Side-chain replacements in an antibody Fv against endothelial lipase

The target was endothelial lipase from Obtectomera, possibly a single domain of it: MNHNTYWLYTRENMYESQELRMNDPDSLTKSNFNVSKNTVFVVHGWKGNGTNTISRILTSAFLSDGDVNVIVVDYSTNADLMYILAMEAVNQVGEFLGLFIDWLNTFGMSYETTHLVGFSLGAHVVGLAGRFCNGAIKRITALDPAGPLWYDNENRIQNTDADYVEVIHTNMLLFGFDGKIGDADFYPNGGIFMPECSINACSHSISYIYMAQ

The starting Fv, with heavy chain (HC) and light chain (LC) each numbered sequentially: VH: EVQLQESGPSLVKPSQTLSLTCSVTGDKKGGGERSWIRKFPGNKLEYMGYIGYSGSTKYHPSLKSRISITRDTSKNQHYLQLSSVTTEDTATYYCANKNLDYWGEGTLVTVSA VL: DIVLTQSPATLSVTPGDSVSLSCRASQSVDYRLHWYQQKSHESPRLLIKYTYALQSGIPSRFSGSGSGTDFTLSINSVETEDFGMYFCQQSQSFPYTFGGGTKLEIK

Modelled complex:
């Protein structure tokens, strides 16, 4: 079952989302989506949603940096499940995101101008979506990909999931994945614990703050 | 554009081991998930198995005792070995990626005395 | 193992006709049902993945529909290049399996 919802933000509607619905061309044509602009997808983590801190911060940062389409993916129906169940649902979430990306491509959105950004569990979602699109997506940025139960999981994000895969590691030994994944892996302060933080949940989450900067 | 090409003998005697190589070109990074499929006389297709990103394999239960899929990522090749063949193993063999987006040209292997 | 039953086994049509090919699964495959075309002396070619997703380079006259156990490949206004074998394939449960095929031939 597809429970993903997709929320468009552009410089013309920075504070008022516009829902894009797969196979509903009117939702796209009545929106501010511009096929000639670069498109950034923002995918939250476990227990997240389309209006949480990562979704808001990254949307604001990208719109400040450029005149782009920002599509916030809300998979909260599946992300709200117990971790193991949410983790298992990532396959279907990623497949549906890939189908949505392909649908936008039929209206002219280029894979070469598409950037997927995923935090924690969402890092694996964007990996799977990229794989669904045969690695044609230009860029994936993975923000402290979820570690627990992912080390030997064939469905985890891989460097082949896009033309360029970059990873920011901030809490490798607990919430984040411990190991090299992308074409480029970045390890702020060694990738384990961030000095601005007093707890591991903060170190995990600060990854999207670093990305926004 | 990704291209896959099977190579190996076209005739194998019963009880021997069938060995095929798949060479892959045109993929930007190589090293993806790879599979083998065969098509029997009469148009029946069988997904024989795959090798995943980690090198782990999954094999069709009916072949599990006789099949081995391996790879050499430095050469961007993967290999099929099917032991103890019988005439029932006569088929056109295809290599592909795991999800069957890209197929090789296929090679007919006849098992005959 | 999930058995995929394709019908009809052979479909004879005149170019310009619109046709539907059926694939029925012995148990639910959700949306993980894919369609391939194989012409004489060629390897199979992916037409549609995940029930609906038309692959790059495949003409828009091809479409897919269905869910669960019942799936359809539709060809609107068959062209001479469309004659050949059509197979469905499921990736819901390993071993992944194929249907027996439908031969689309000129009347």
């Amino acid at each position: 079952m597809n429970h993903n919802t997709y929320w468009l933000y552009t410089r013309e509607n920075m504070y008022e989302s516009q829902e894009l619905r797969m196979n509903d061309p009117d939702s796209l044509t009545k929106s501010n989506f511009n096929v000639s602009k670069n498109t950034v997808f923002v995918v939250h983590g476990w227990k997240g949603n389309g209006t949480n801190t990562i979704s808001r911060i990254l949307t604001s940062a990208f719109l400040s940096d450029g005149d782009v389409n920002v599509i916030v993916v809300d998979y909260s129906t599946n992300a709200d499940l117990m971790y193991i169940l949410a983790m298992e649902a990532v396959n279907q979430v990623g497949e549906f995101l890939g189908l949505f990306i392909d649908w936008l491509n039929t209206f002219g959105m280029s894979y070469e101008t598409t950037h997927l950004v995923g935090f924690s569990l969402g890092a694996h979602v964007v990996g799977l979506a990229g794989r669904f699109c045969n690695g044609a997506i230009k860029r994936i940025t993975a923000l402290d990909p979820a570690g627990p139960l992912w080390y030997d999981n064939e469905n985890r994000i891989q460097n082949t999931d896009a033309d360029y895969v970059e990873v920011i590691h901030t809490n490798m030994l607990l919430f984040g994945f411990d190991g090299k994944i992308g074409d480029a892996d970045f390890y702020p302060n060694g990738g384990i614990f961030m000095p601005e933080c007093s707890i591991n949940a903060c170190s995990h989450s600060i990854s999207y703050i670093y990305m926004a900067q | 554009e990704v291209q896959l090409q099977e190579s190996g003998p076209s005739l194998v005697k019963p009880s021997q081991t069938l060995s095929l190589t798949c060479s892959v070109t045109g993929d930007k990074k190589g090293g993806g998930e790879r599979s083998w499929i065969r098509k029997f006389p009469g148009n029946k297709l069988e997904y024989m198995g795959y090798i995943g990103y980690s090198g782990s394999t999954k094999y069709h239960p009916s072949l599990k005792s006789r099949i081995s899929i391996t790879r050499d990522t430095s050469k961007n090749q993967h290999y099929l070995q099917l032991s103890s063949v019988t005439t029932e193993d006569t088929a056109t063999y295809y290599c592909a990626n795991k999800n069957l987006d890209y197929w090789g040209e296929g090679t007919l292997v006849t098992v005959s005395a | 193992d999930i058995v995929l039953t394709q019908s009809p086994a052979t479909l004879s049509v005149t170019p310009g006709d619109s046709v539907s090919l059926s694939c029925r699964a012995s148990q639910s495959v959700d949306y993980r049902l894919h369609w391939y075309q194989q012409k004489s002396h060629e390897s199979p070619r992916l037409l549609i993945k995940y029930t609906y997703a038309l692959q790059s380079g495949i003409p828009s006259r091809f479409s897919g529909s269905g869910s669960g156990t019942d799936f359809t490949l539709s060809i609107n206004s068959v062209e001479t290049e469309d004659f050949g074998m059509y197979f469905c394939q499921q990736s819901q449960s390993f071993p992944y399996t194929f249907g027996g095929g439908t031969k689309l031939e000129i009347k």

Nothing here was measured; every structure and every effect on binding is a prediction.

1. HC Ser56Lys and LC Ala53Leu together improved predicted binding, and this candidate became the baseline. In CDR-H2, Ser56 had hydrogen-bonded to target Glu154, whereas the lysine only grazed target Asp152 and Glu154. In CDR-L2, Ala53 had scarcely reached target Leu99, while the longer leucine packed against target Asp102. Either added packing or a positive charge near acidic residues could have helped, but neither replacement was made alone.

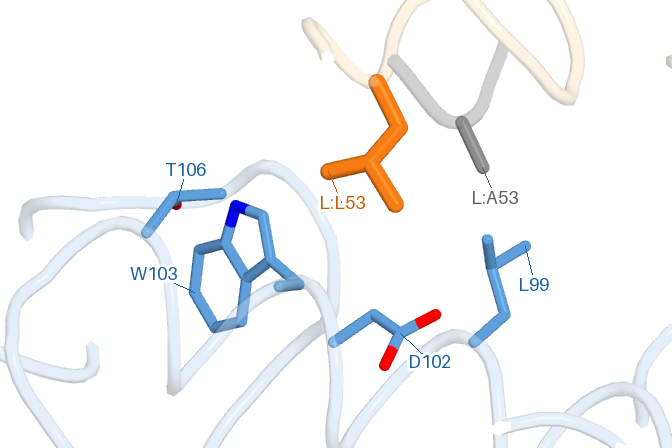
LC Ala53Leu beside target Leu99, Asp102, Trp103 and Thr106, with the old side chain gray, the new one orange and target residues blue. Here and below, any dashes link polar atoms that lie close in one sampled model; the text counts only contacts that most of the models share.

2. With HC Tyr102Trp and LC Arg32Pro, computed binding went down sharply. The complex could not be modelled reliably, so the new contacts were unknown. Tyr102, in CDR-H3, had only brushed target Asn134, but Arg32, in CDR-L1, had formed a salt bridge with target Glu95. Proline cannot supply that charge and also constrains the backbone, making it the likelier cause, although the tryptophan may have contributed.

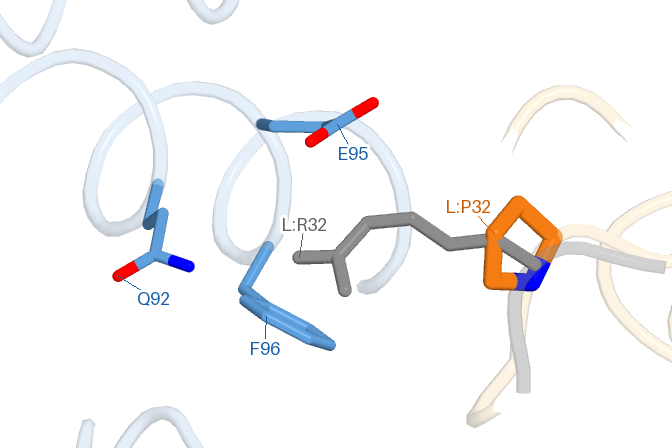
LC Arg32Pro near target Gln92, Glu95 and Phe96.

3. LC Leu53Arg scored far below the baseline in predicted binding. Leucine had rested against target Asp102, and arginine might seem a natural partner for that acid, yet no dependable binding arrangement emerged. Target Leu99 and Trp103 also lie nearby, so a long, charged side chain may have been a poor match for this partly hydrophobic surface.

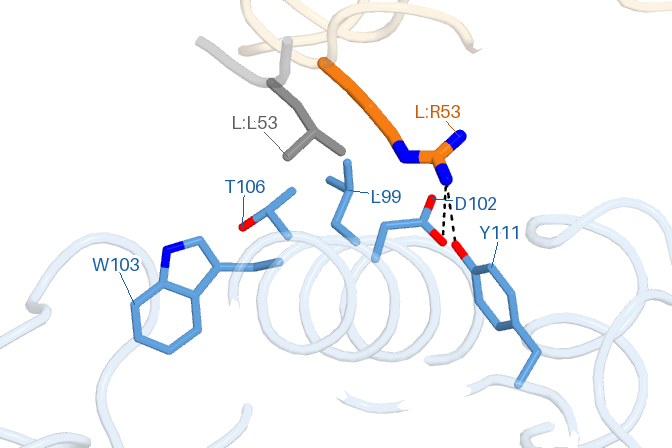
LC Leu53Arg among target Leu99, Asp102, Trp103, Thr106 and Tyr111.

4. Predicted binding was greatly reduced by LC Tyr50Val. This CDR-L2 tyrosine had hydrogen-bonded to target Glu95 and lain against target Glu95, Leu99 and Phe132. Valine kept the hydrophobic contacts but lost Glu95, and a hydrogen bond gained between LC Lys49 and the backbone of target Phe132 did not compensate. The tyrosine's reach and polar tip both seemed to matter.

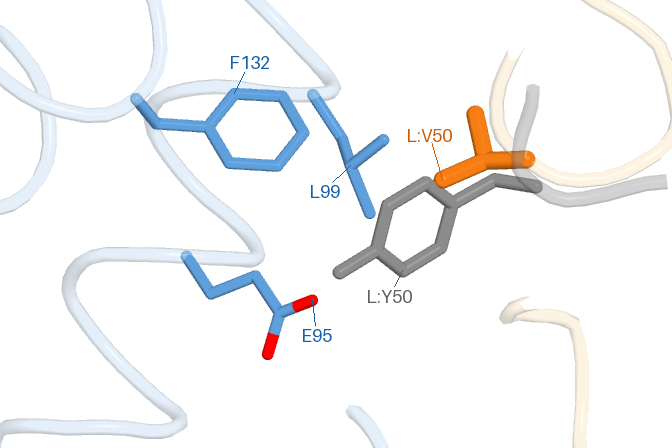
LC Tyr50Val with target Glu95, Leu99 and Phe132.

5. HC Asp101Asn, in CDR-H3, reduced predicted binding. Aspartate had made only glancing contact with target Asn134, whereas asparagine formed a hydrogen bond to it. The contacts therefore did not explain the loss, and an extra hydrogen bond was no guarantee of a better design.

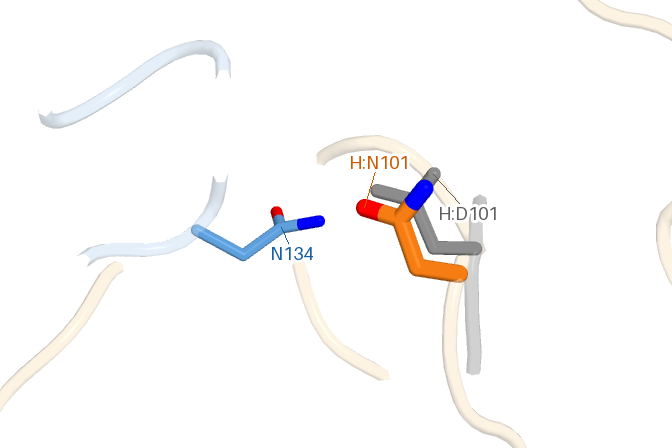
HC Asp101Asn next to target Asn134.

6. Computed binding went up with LC Tyr52Trp, which was carried into the baseline. The CDR-L2 tyrosine had just skimmed target Asn23, while tryptophan packed against target Met22, Asn23 and Trp103. Its larger ring system probably covered surface that tyrosine had left unused, and methionine and tryptophan are good partners for a broad aromatic face.

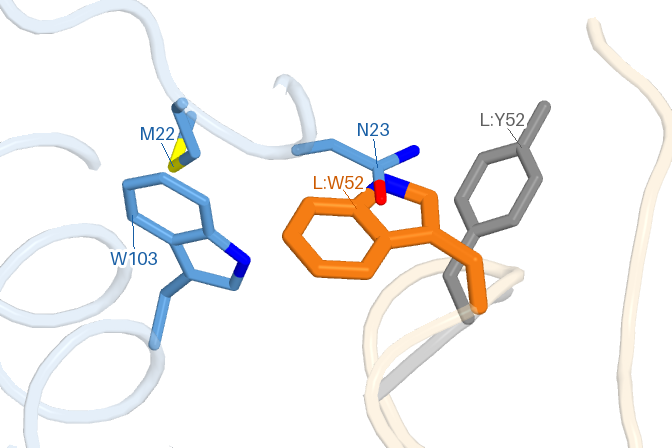
LC Tyr52Trp with target Met22, Asn23 and Trp103.

7. The candidate combining HC Lys28Asn and LC Leu53Trp fell far below the baseline in predicted binding. Lys28, in CDR-H1, had formed a salt bridge with target Glu112 and leaned on target Asp163; asparagine kept no lasting contact. Tryptophan retained leucine's contacts with target Asp102 and Trp103 and added target Met22, Leu99 and Thr106, but LC Trp52 lost its hold on target Trp103. The missing charge, competition between neighboring rings, or both could have been responsible.

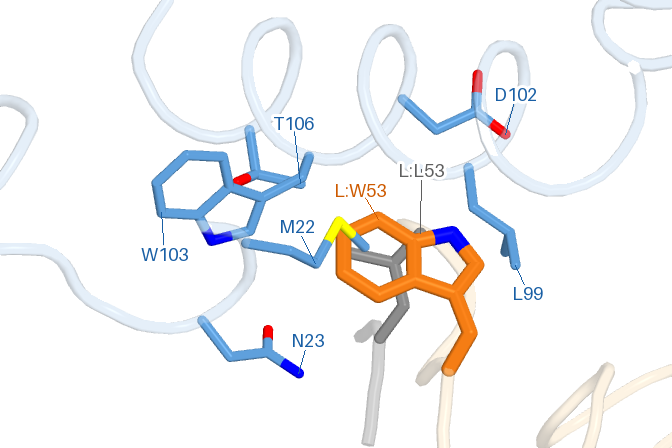
LC Leu53Trp amid target Met22, Asn23, Leu99, Asp102, Trp103 and Thr106.

8. LC Lys49Ile with LC Tyr50Val brought a large reduction in predicted binding. No trustworthy model of the complex resulted. In the baseline, the framework residue Lys49 had paired its charge with target Asp102 and packed against it and target Phe132, while Tyr50 had hydrogen-bonded to target Glu95. Neither hydrophobic substitute could make those polar interactions. Since valine had already been costly alone, the isoleucine's share remained uncertain.

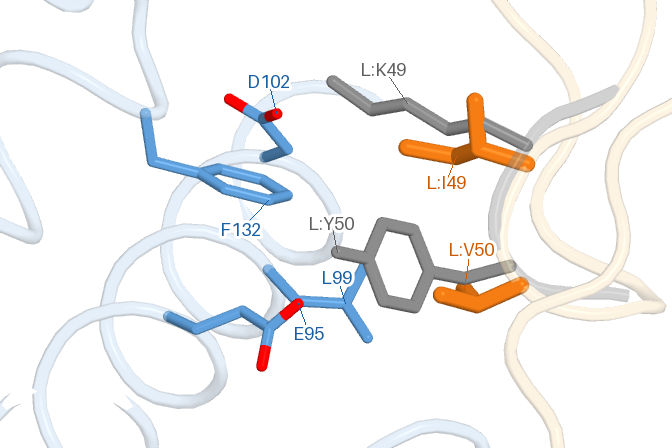
LC Lys49Ile and Tyr50Val laid onto the earlier design's pose, with target Glu95, Leu99, Asp102 and Phe132.

9. When HC Gly30Ser accompanied LC Tyr50Arg, computed binding dropped steeply. In CDR-H1, serine was as marginal a neighbor of target Thr160 as glycine had been. Arginine exchanged the tyrosine's hydrogen bond to target Glu95 for a salt bridge and still lay against target Leu99 and Phe132. A flexible, charged chain may have been a poor substitute for a flat ring, though the loss of glycine's backbone freedom could also have counted.

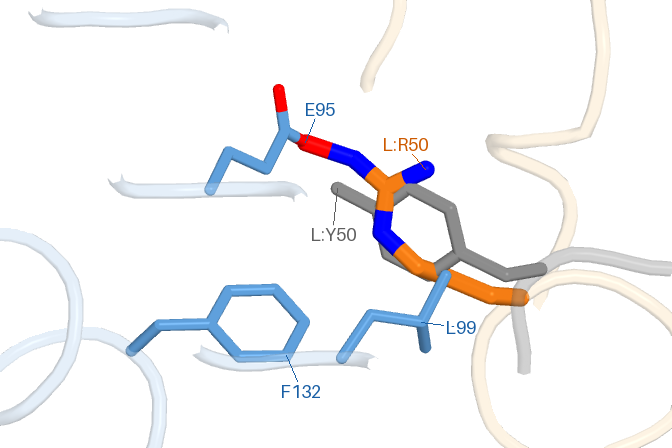
LC Tyr50Arg facing target Glu95, Leu99 and Phe132.

10. LC Tyr31Gln scored above the baseline in predicted binding and took its place. The CDR-L1 tyrosine had made no consistent contact with the target, and glutamine only lightly touched target Phe96. So small a contact offered little explanation for the gain.

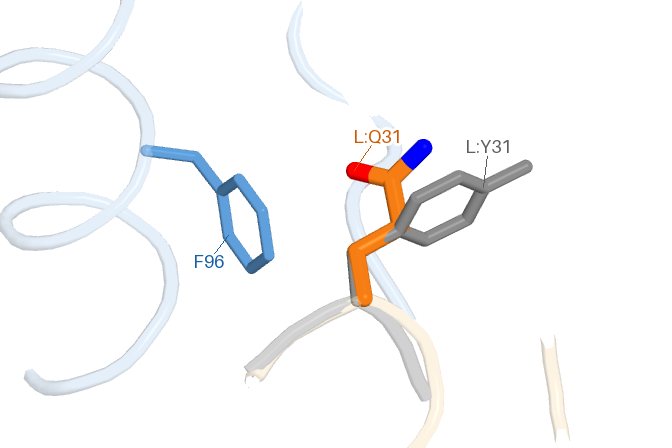
LC Tyr31Gln near target Phe96.

11. Predicted binding was essentially unchanged by HC Ser54Asn, so the baseline kept serine. This CDR-H2 residue had hydrogen-bonded to target Glu154 through its side chain and backbone, whereas asparagine merely packed against it. Meanwhile HC Tyr53 gained contact with target Thr160, and HC Glu33 no longer sat close to the like charge of target Glu154. These shifts may have offset one another.

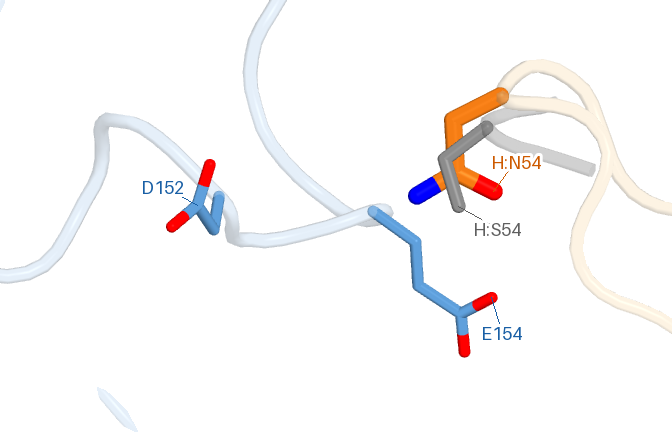
HC Ser54Asn beside target Asp152 and Glu154.

12. With LC Leu53Ile, computed binding went down. Leucine had packed against target Asp102 and Trp103, but isoleucine met target Met22 instead, and LC Lys49 lost its contact with target Phe132. These side chains are alike in size and hydrophobicity, so the difference probably lay in shape: isoleucine branches nearer the backbone.

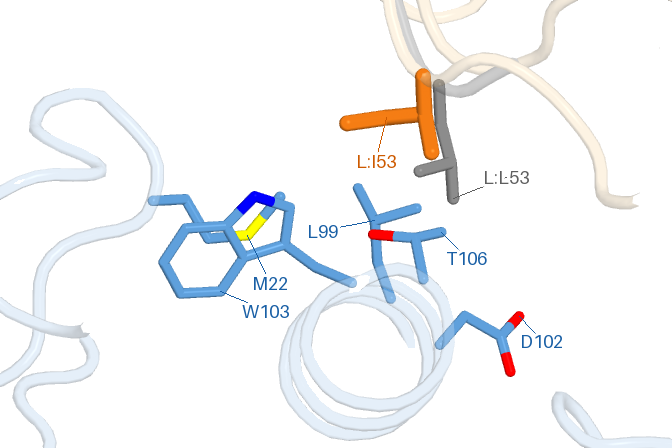
LC Leu53Ile with target Met22, Leu99, Asp102, Trp103 and Thr106.

13. LC Tyr50Trp greatly reduced predicted binding. Tryptophan preserved the packing against target Glu95, Leu99 and Phe132 and also reached target Phe96. However, the hydrogen bond to target Glu95 disappeared, and LC Arg32 lost its own contact with target Phe96. Taken with the valine and arginine candidates, this suggested that the site favored a ring of tyrosine's size bearing a well-placed hydroxyl.

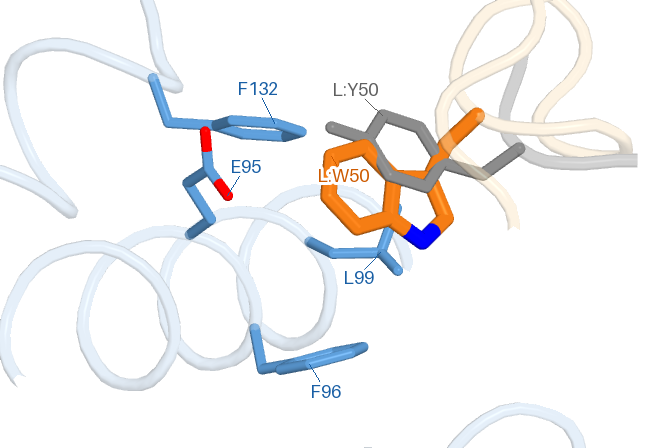
LC Tyr50Trp against target Glu95, Phe96, Leu99 and Phe132.

14. Computed binding fell heavily with LC Arg32Gln. Arginine had formed a salt bridge with target Glu95 and packed against target Phe96; the shorter, neutral glutamine hardly reached Glu95. Made alone, this replacement pointed to a need for arginine's charge and length, consistent with the earlier proline candidate.

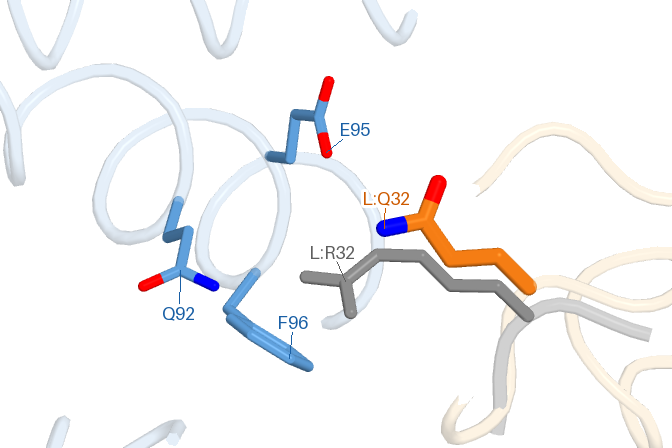
LC Arg32Gln near target Gln92, Glu95 and Phe96.

15. HC Glu33Leu paired with LC Leu53Ile scored far below the baseline in predicted binding. The CDR-H1 leucine removed the like-charge pairing with target Glu154 but found no stable contact. HC Ser54 lost a hydrogen bond to target Glu154, and HC Tyr53 traded target Arg131 for Thr160. Isoleucine again gave up target Asp102 and Trp103, this time for Met22 and Leu99. The loss exceeded that from isoleucine alone, suggesting that HC Glu33 helped position CDR-H2 despite its charge.

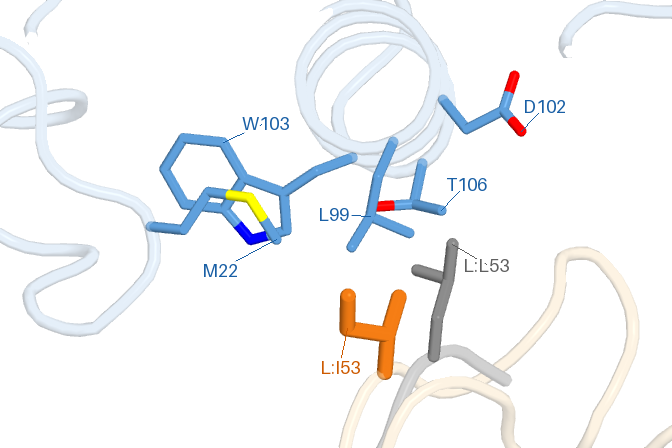
LC Leu53Ile alongside target Met22, Leu99, Asp102, Trp103 and Thr106.

16. LC Leu54Glu left predicted binding about the same and was not kept. Both side chains only brushed target Thr106. This CDR-L2 position lay at the rim of the interface, which probably explained its tolerance of a new charge.

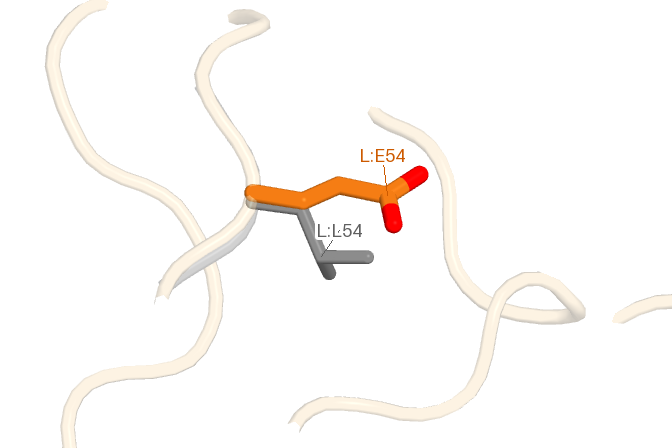
LC Leu54Glu, with no target residue close enough to be drawn.

The best design was candidate 10, carrying HC Ser56Lys with LC Tyr31Gln, Tyr52Trp and Ala53Leu. Its predicted binding was far above that of the starting Fv, and its interface was modelled with confidence.

Its sequence was: VH: EVQLQESGPSLVKPSQTLSLTCSVTGDKKGGGERSWIRKFPGNKLEYMGYIGYSGKTKYHPSLKSRISITRDTSKNQHYLQLSSVTTEDTATYYCANKNLDYWGEGTLVTVSA VL: DIVLTQSPATLSVTPGDSVSLSCRASQSVDQRLHWYQQKSHESPRLLIKYTWLLQSGIPSRFSGSGSGTDFTLSINSVETEDFGMYFCQQSQSFPYTFGGGTKLEIK

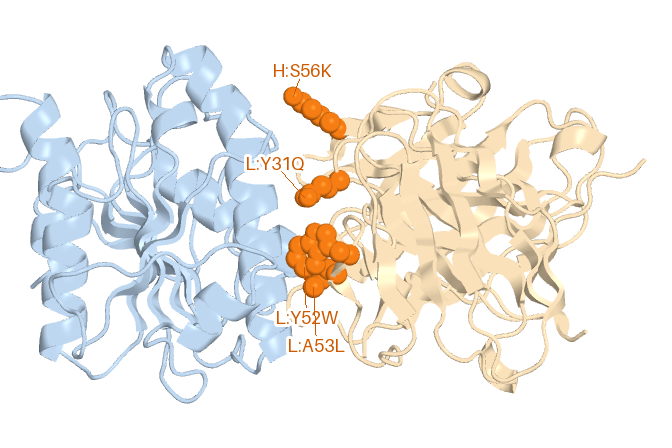
The whole final complex, with the target pale blue, the binder pale orange and side chains that differ from the start shown as orange spheres.

The predictions favored a light chain closely fitted to the target's helical surface. Target Glu95 was best served by arginine at LC 32 and tyrosine at LC 50, whose ring also covered target Leu99 and Phe132. Tryptophan suited LC 52, against target Met22, Asn23 and Trp103, and leucine suited LC 53, against target Asp102 and Trp103. LC Lys49 supplied a salt bridge to target Asp102, though it was never replaced alone. Glutamine was preferred to tyrosine at LC 31, for unclear reasons.

In the heavy chain, the favored design offered lysines to the target's acidic loops: HC Lys28 to Glu112, and HC Lys29 to Asp183 and the backbone of Asn159, Ala162 and Asp163. HC Tyr53 packed against target Arg131 and Gln158, and it joined HC Ser54 in hydrogen-bonding to target Glu154. Of these, only Ser54 was replaced alone, and asparagine was tolerated there.

The predictions argued against removing the charge at LC 32, exchanging the tyrosine at LC 50, placing charged, bulky or beta-branched residues at LC 53, or neutralizing HC Asp101. Less certainly, they also favored leaving HC Lys28 and Glu33 in place. Added contacts were favored where they filled unused surface, but not where they came at the expense of a neighbor's hold on the target.